Mutational analysis of a minibinder against a BON domain-containing protein

The starting design was a 73-residue helical minibinder that lay mainly with its third helix against a BON domain-containing protein from Rhodospirillales. No experiments were used; all structures and binding effects were computational predictions.

Target sequence: MRRLALLLALLVAACQGAEPAKPVVTTQDRPRAVANRDDVLKNVVARKITDADRAAFRAVTVEVWGGHVVLMGAVVKPEQRRRAEQAARAVEGVGSIANELVLAELPALEFFRPDFAREDAVRRQLGLEGKAGLIVRVINGVAFLIGGGTPEAAAQLKADAGEVEGIKWVVTHIVQP

Starting sequence: NLEERHQEMKERVRELARRFGAQGKSEENEDAGMEAIRELVEEFLQENGIDDPDEREYYREYFIGFFKFLLRQ

Structure prediction before any mutation:
């Protein structure tokens, strides 16, 4: 008992002696039925947007959490930004829409594909390996954090994600249940 | 003409984005940048006598969205 407790204390000290990982911030998961519906909505919304104008919306990524739709990426013109939002709004079951589309010059649209390697790096930084409750997307160096939590959790997640190499900006859509 | 003023405004927006981009990605810098672009756009609208509400909103969406794109490069 005492020698096992001493070994555990030494392990804790060794971890604290190396620059310790930041505390994992707890976010609130969705019920499985809600997550399943969100996946269906995501696919339907993405198809509706693509069908409206495949060329204009080639750099649009869609995510859905709890019926909250987030449109990420870039378009070239303000009316395209509004048209993408209108296409999403037309889908039954959409609760709300956050339009995070920026206005890029046409040649830059090729750089707005999801960056899976940096998404994985952000998930590691946030302690989220193998967890699906928080949605993490990285597009053109911007990390989008979508899920449920407190304002304090959102602020900490934003700060932590911003420490990852290659992340230029962090946007959070973290809502209190 | 309005086209020439539009192109001049795009250059002002680029300069603003370079300034705030060089300062890093703190929340304080983001907020300051957003205030700066909103002020610049309102100045543009007033200087050019743009009074129609739909037209004013078009330019706000355009230049703010363009600033965000540039800032995040």
């Amino acid at each position: 008992m005492r020698r096992l407790a001493l070994l555990l204390a030494l392990l804790v000290a060794a971890c604290q002696g190396a620059e310790p990982a930041k505390p994992v911030v707890t976010t609130q998961d969705r019920p499985r039925a809600v997550a399943n519906r969100d996946d269906v909505l995501k696919n339907v919304v993405a198809r509706k947007i693509t069908d409206a104008d495949r060329a204009a919306f080639r750099a649009v990524t869609v995510e859905v959490w709890g019926g909250h739709v987030v449109l990420m990426g870039a378009v070239v013109k303000p009316e395209q930004r509004r048209r993408a939002e209108q296409a999403a709004r037309a889908v039954e079951g959409v609760g709300s829409i956050a339009n995070e589309l920026v206005l890029a010059e046409l040649p830059a649209l090729e750089f707005f594909r999801p960056d899976f390697a940096r998404e994985d790096a952000v998930r590691r930084q946030l302690g989220l390996e193998g967890k699906a409750g928080l949605i993490v997307r990285v597009i053109n160096g911007v990390a989008f954090l979508i899920g449920g939590g407190t304002p304090e959790a959102a602020a900490q997640l934003k700060a932590d994600a911003g420490e990852v190499e290659g992340i230029k900006w962090v946007v959070t859509h973290i809502v209190q249940p | 003409n309005l086209e020439e003023r539009h192109q001049e405004m795009k250059e002002r927006v680029r300069e603003l984005a370079r300034r705030f981009g060089a300062q890093g990605k703190s929340e304080e810098n983001e907020d300051a940048g957003m205030e700066a672009i909103r002020e610049l756009v309102e100045e543009f609208l007033q200087e050019n006598g743009i009074d129609d509400p739909d037209e004013r909103e078009y330019y706000r969406e355009y230049f703010i969205g363009f600033f965000k794109f540039l800032l995040r490069q």

The binder's third helix ran from the target's Pro78, Arg81 and Arg82, along its Val102–Glu105 loop, to its strand residues Val142 and Trp169. The binder's Lys25 and Glu30 also reached Trp169, while its Arg14 paired with the target's Glu105. Each mutant carried mutations in the binder and was compared with the parent sequence, meaning the best design up to that point.

E61A with L71R, both in the third helix, was likely a major setback. Glu61 had formed salt bridges with the target's Arg81 and Arg82 and rested on Pro78, while Leu71 had lain against the target's Trp169. The mutant could not be placed reliably. Alanine cannot pair with arginine, and the second mutation put a charge at a nonpolar contact, so either could have been responsible.

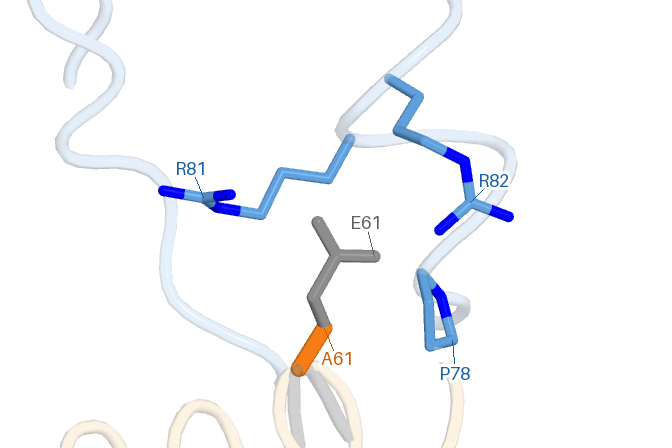
E61A, laid onto the parent's pose, with the old side chain in gray, the new one in orange and the target's Pro78, Arg81 and Arg82 in blue. Dashes in these pictures mark polar contacts in a single prediction; the description keeps to bonds found in a majority of the models.

E30Q, in the second helix, yielded a binder predicted to grip the target about as firmly as the parent sequence. Gln30 stayed against the target's Trp169 but lost the hydrogen bond to it and the salt bridge with the target's Lys158. The binder's Lys25 also slipped off Trp169. The charge at position 30 thus appeared dispensable.

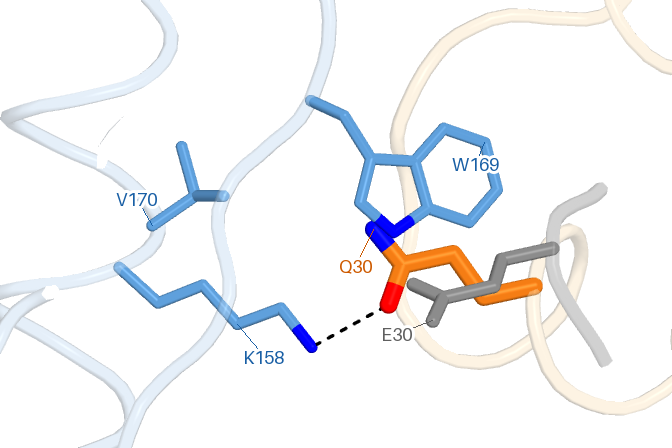
E30Q with the target's Lys158, Trp169 and Val170.

With E30Q and Y58E together, the binder was expected to bind far less avidly. No dependable pose emerged. Since E30Q alone had been neutral, the loss pointed to Y58E in the third helix. It replaced a ring lying on the target's Pro78 with a carboxylate, probably a poor partner for both the proline and the neighboring Glu79.

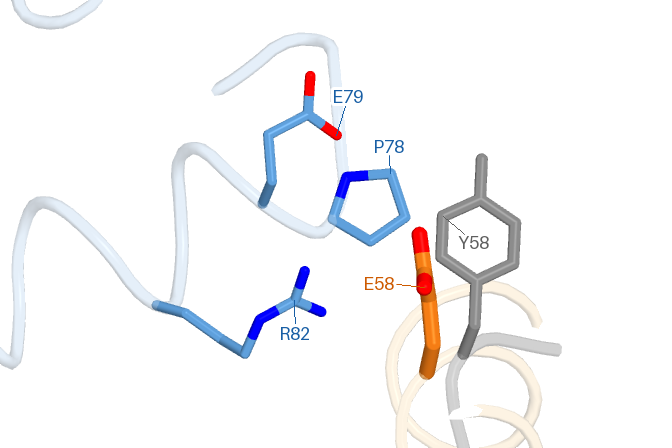
Y58E with the target's Pro78, Glu79 and Arg82.

R72F rendered the binder less potent in predicted binding. Arg72, at the end of the third helix, had stretched across the target's Val142 and Trp169. Phenylalanine might seem suited to these nonpolar residues, but the mutant's placement was uncertain. The site may prefer a flexible chain with a polar tip to a rigid ring.

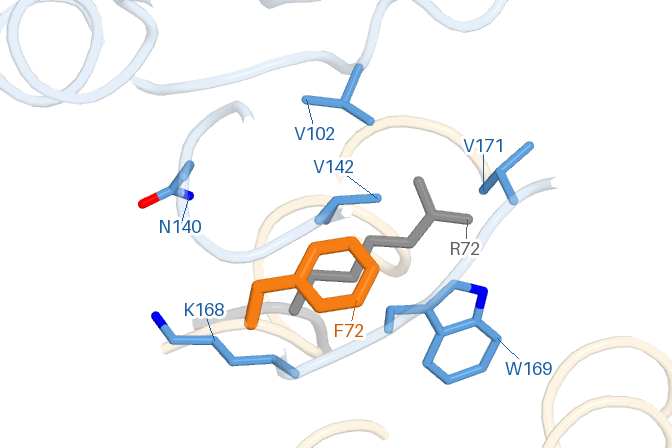
R72F with the target's Val102, Asn140, Val142, Lys168, Trp169 and Val171.

For F66Y with F69M, both in the third helix, the computed call was much worse. Phe66 had touched the target's Glu105, and Phe69 had covered a nonpolar patch formed by the target's Val102, Leu103, Ala104, Ala108 and Phe112. The mutant gave no trustworthy pose. The added hydroxyl or the lost ring could have disturbed the fit, but their effects were not separated.

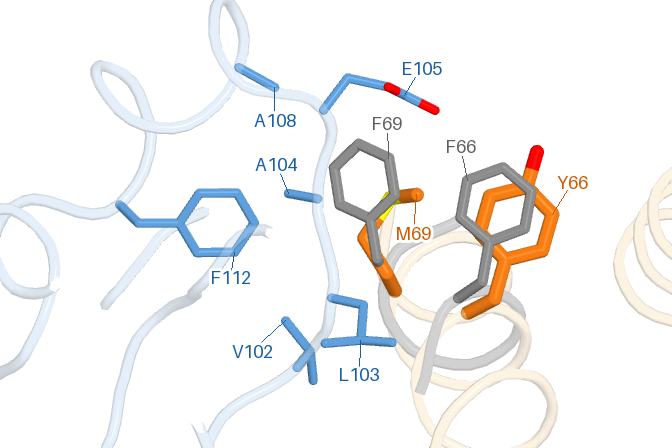
F66Y and F69M with the target's Val102, Leu103, Ala104, Glu105, Ala108 and Phe112.

F66L alone was likely a severe setback. Its position on the target could not be established. Leucine preserved the nonpolar character of Phe66, so the ring's size or flat shape probably mattered, either beside the target's Glu105 or within the binder's own fold.

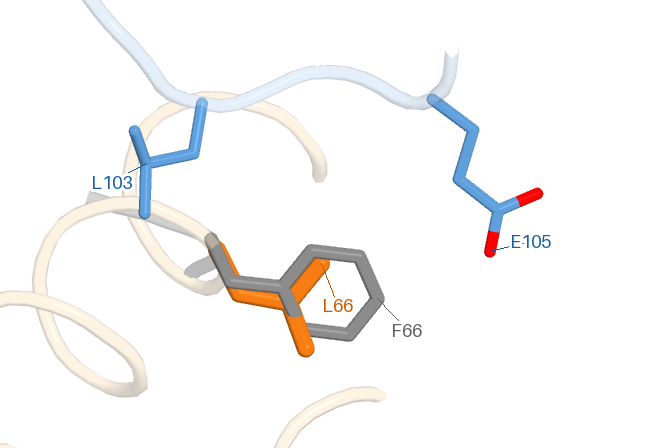
F66L with the target's Leu103 and Glu105.

G65Y yielded a binder predicted to grip the target more firmly. Gly65, in the third helix, had offered only a backbone hydrogen bond to the backbone of the target's Leu103. Tyr65 kept that bond and laid its ring against the target's Arg81 and Leu103, apparently filling vacant space. Replacing glycine may also have steadied the helix. Elsewhere, the binder's Phe69 left Leu103, and its Lys25 traded hydrogen bonds to the target's backbone at Gly162 and Ile167 for one at Lys168. G65Y was carried forward.

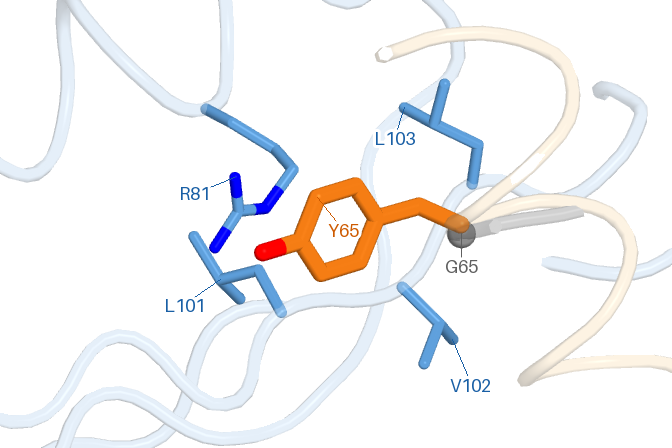
G65Y with the target's Arg81, Leu101, Val102 and Leu103.

With E30D, the binder was expected to bind less avidly. In this parent, Glu30 simply leaned on the target's Trp169, and Asp30 did likewise. The binder's Lys25 and Gln73 even gained hydrogen bonds to the target's Ile167 and Lys168, respectively. The contacts did not explain the decline, although aspartate is shorter and less favorable in a helix.

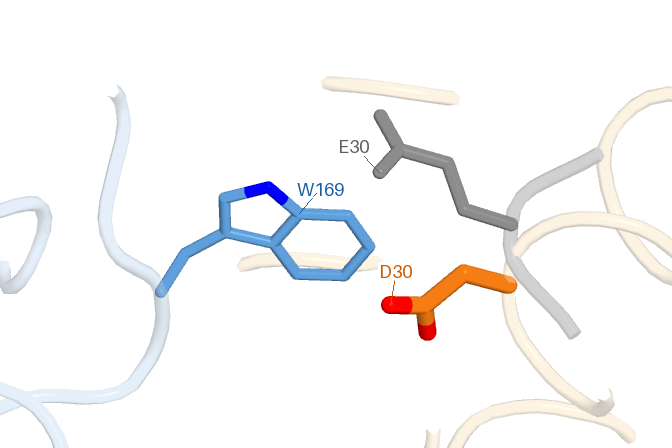
E30D with the target's Trp169.

E30R with R72Q rendered the binder neither more nor less potent in predicted binding. Arg30 still lay on the target's Trp169 despite the reversed charge. Gln72 kept the target's Val142, left Trp169 and hydrogen-bonded through its backbone to the target's Lys168. The binder's Phe69 gained contact with the target's Leu103 and Ala108, while its Lys25 lost hold of Lys168 and Trp169. Both positions seemed to tolerate other long polar residues, though opposing effects could have canceled.

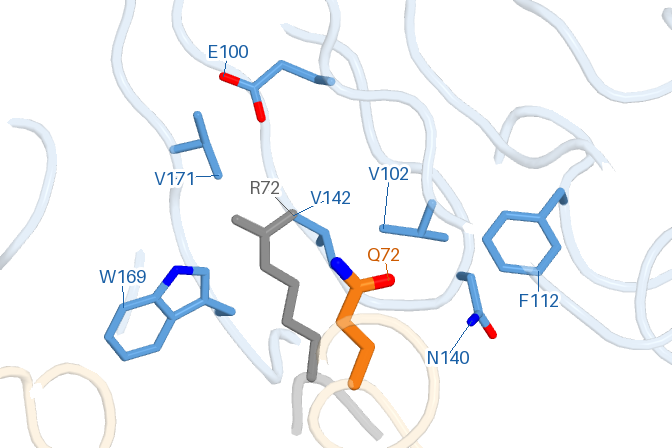
R72Q with the target's Glu100, Val102, Phe112, Asn140, Val142, Trp169 and Val171.

For D51E, the computed call was no real difference. This loop position made no lasting contact with the target as either residue, consistent with a conservative change away from the interface.

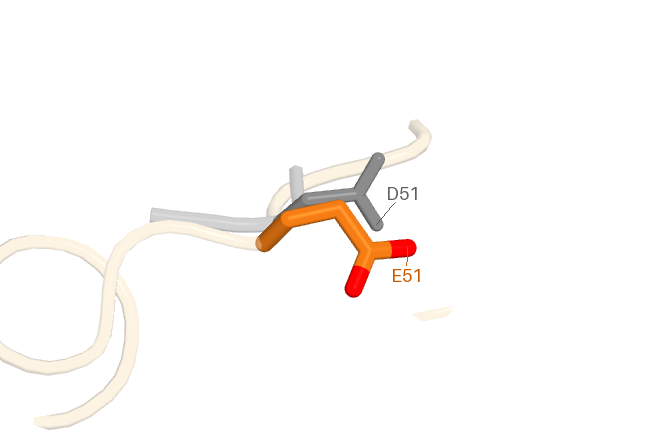
D51E, with no target residue close enough to be drawn.

E27D was likely an improvement. Glu27, in the second helix, had no persistent partner on the target, whereas Asp27 formed a salt bridge with the target's Lys158. The charge was unchanged, so the shorter, less mobile side chain probably positioned its carboxylate better. E27D joined G65Y in the parent sequence.

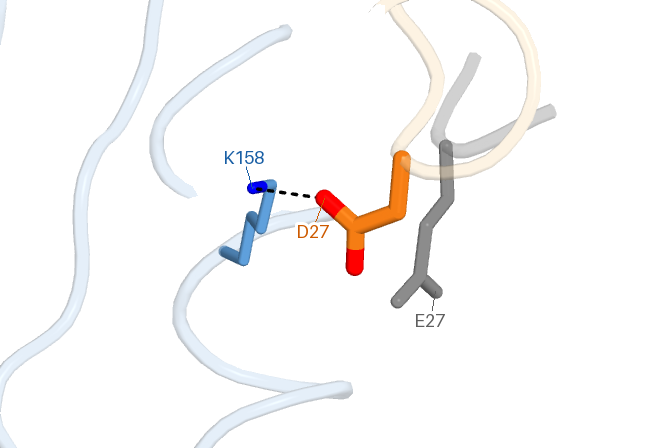
E27D with the target's Lys158.

Y58L yielded a binder predicted to grip the target less firmly. Leu58 still touched the target's Pro78, but presumably covered it less well than a flat aromatic ring, which stacks favorably on proline. That preference also fitted the earlier result with glutamate.

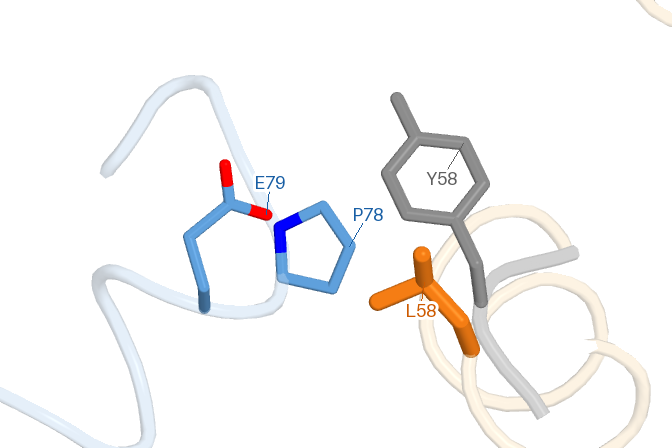
Y58L with the target's Pro78 and Glu79.

With E61F, the binder was expected to bind much less avidly. No reliable pose was found. Phenylalanine could not reproduce the salt bridges from Glu61 to the target's Arg81 and Arg82, and its bulk may have crowded the site. Both mutants lacking this carboxylate fared badly, supporting a role for the charge.

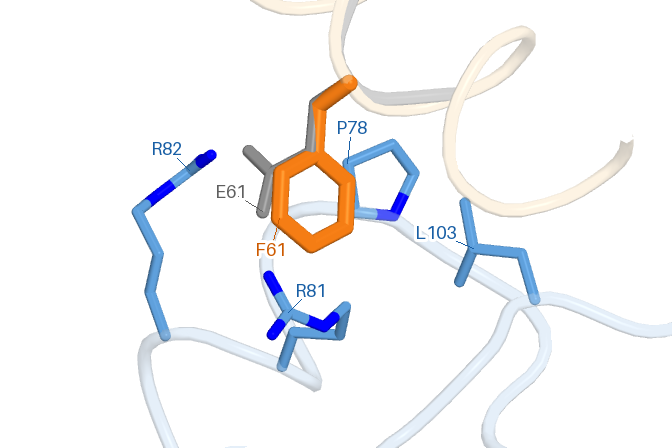
E61F, laid onto the parent's pose, with the target's Pro78, Arg81, Arg82 and Leu103.

E30D, now in the parent containing Asp27, rendered the binder less potent in predicted binding. Contact with the target's Trp169 persisted, the binder's Phe69 gained the target's Ala108, and its Gln73 gained a backbone hydrogen bond to the target's Lys168. Again, added contacts accompanied a poorer result. Since glutamine and arginine had been tolerated here, length or helix preference seemed more important than charge.

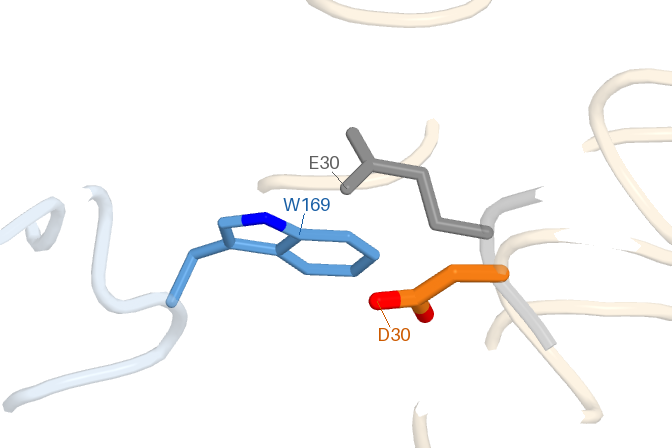
E30D with the target's Trp169.

For Y65W, the computed call was far worse. In this parent, Tyr65 fitted against the target's Arg81, Val102 and Leu103 while holding the backbone hydrogen bond to Leu103. The mutant could not be positioned with any certainty. Space that accepted tyrosine was probably too tight for the wider indole.

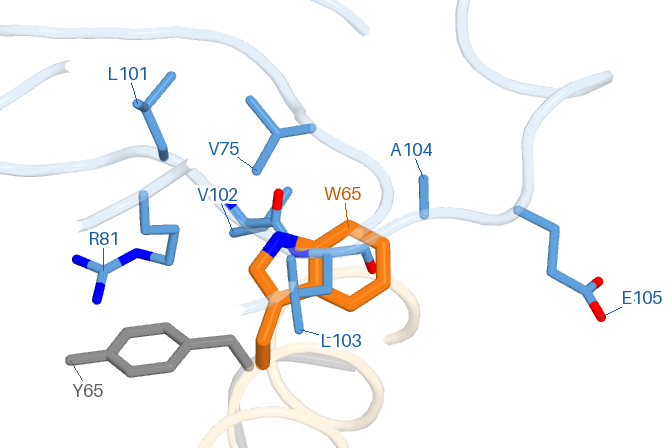
Y65W, laid onto the parent's pose, with the target's Val75, Arg81, Leu101, Val102, Leu103, Ala104 and Glu105.

E30Q in the same parent was likely a wash. Gln30 remained against the target's Trp169 and added a hydrogen bond to it, without evident benefit. This again suggested that position 30 did not need a charge.

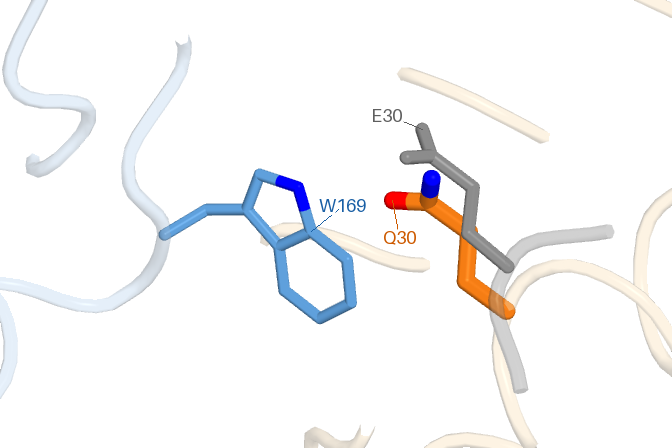
E30Q with the target's Trp169.

S26N with F67G yielded a binder predicted to grip the target more firmly. Loop residue 26 only grazed the target's Trp169 as either serine or asparagine, and position 67 in the third helix made no sustained target contact before or after. The contacts did not account for the gain, and neither mutation was tested alone. Both were retained.

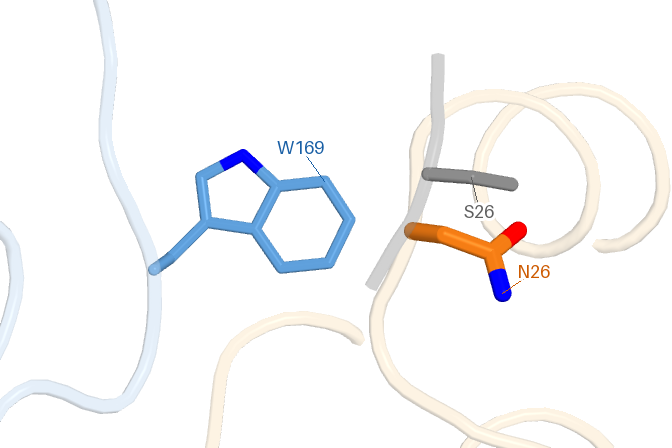
S26N with the target's Trp169.

The best design overall therefore carried S26N, E27D, G65Y and F67G, and was predicted to bind far better than the starting design.

Final sequence: NLEERHQEMKERVRELARRFGAQGKNDENEDAGMEAIRELVEEFLQENGIDDPDEREYYREYFIYFGKFLLRQ

Its interface was modeled with confidence. The binder's Lys10 joined Arg14 in pairing with the target's Glu105, its Phe66 rested on the target's Leu103, and its Lys68 lay against the target's Val102.

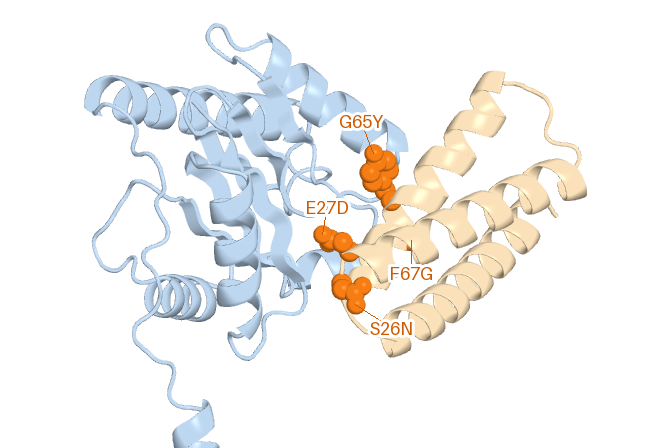
The final complex, with the target in pale blue, the binder in pale orange and side chains that differ from the start as orange spheres.

For this target, the predictions favored a third helix with aromatic side chains along Pro78 and the loop around Leu103. On the binder, this meant tyrosine at 58, tyrosine at 65 with its backbone bond to the target's Leu103, and phenylalanine at 66. The binder's Tyr62 and Phe69 also lined this surface, although neither was mutated alone. Around it, the predictions favored glutamate at 61 for the target's Arg81 and Arg82, aspartate at 27 for the target's Lys158, and long polar side chains at 30 and 72 near the target's Trp169 and Val142. They argued against removing the charge at 61, replacing the rings at 58 or 66, and placing tryptophan at 65, phenylalanine at 72 or aspartate at 30.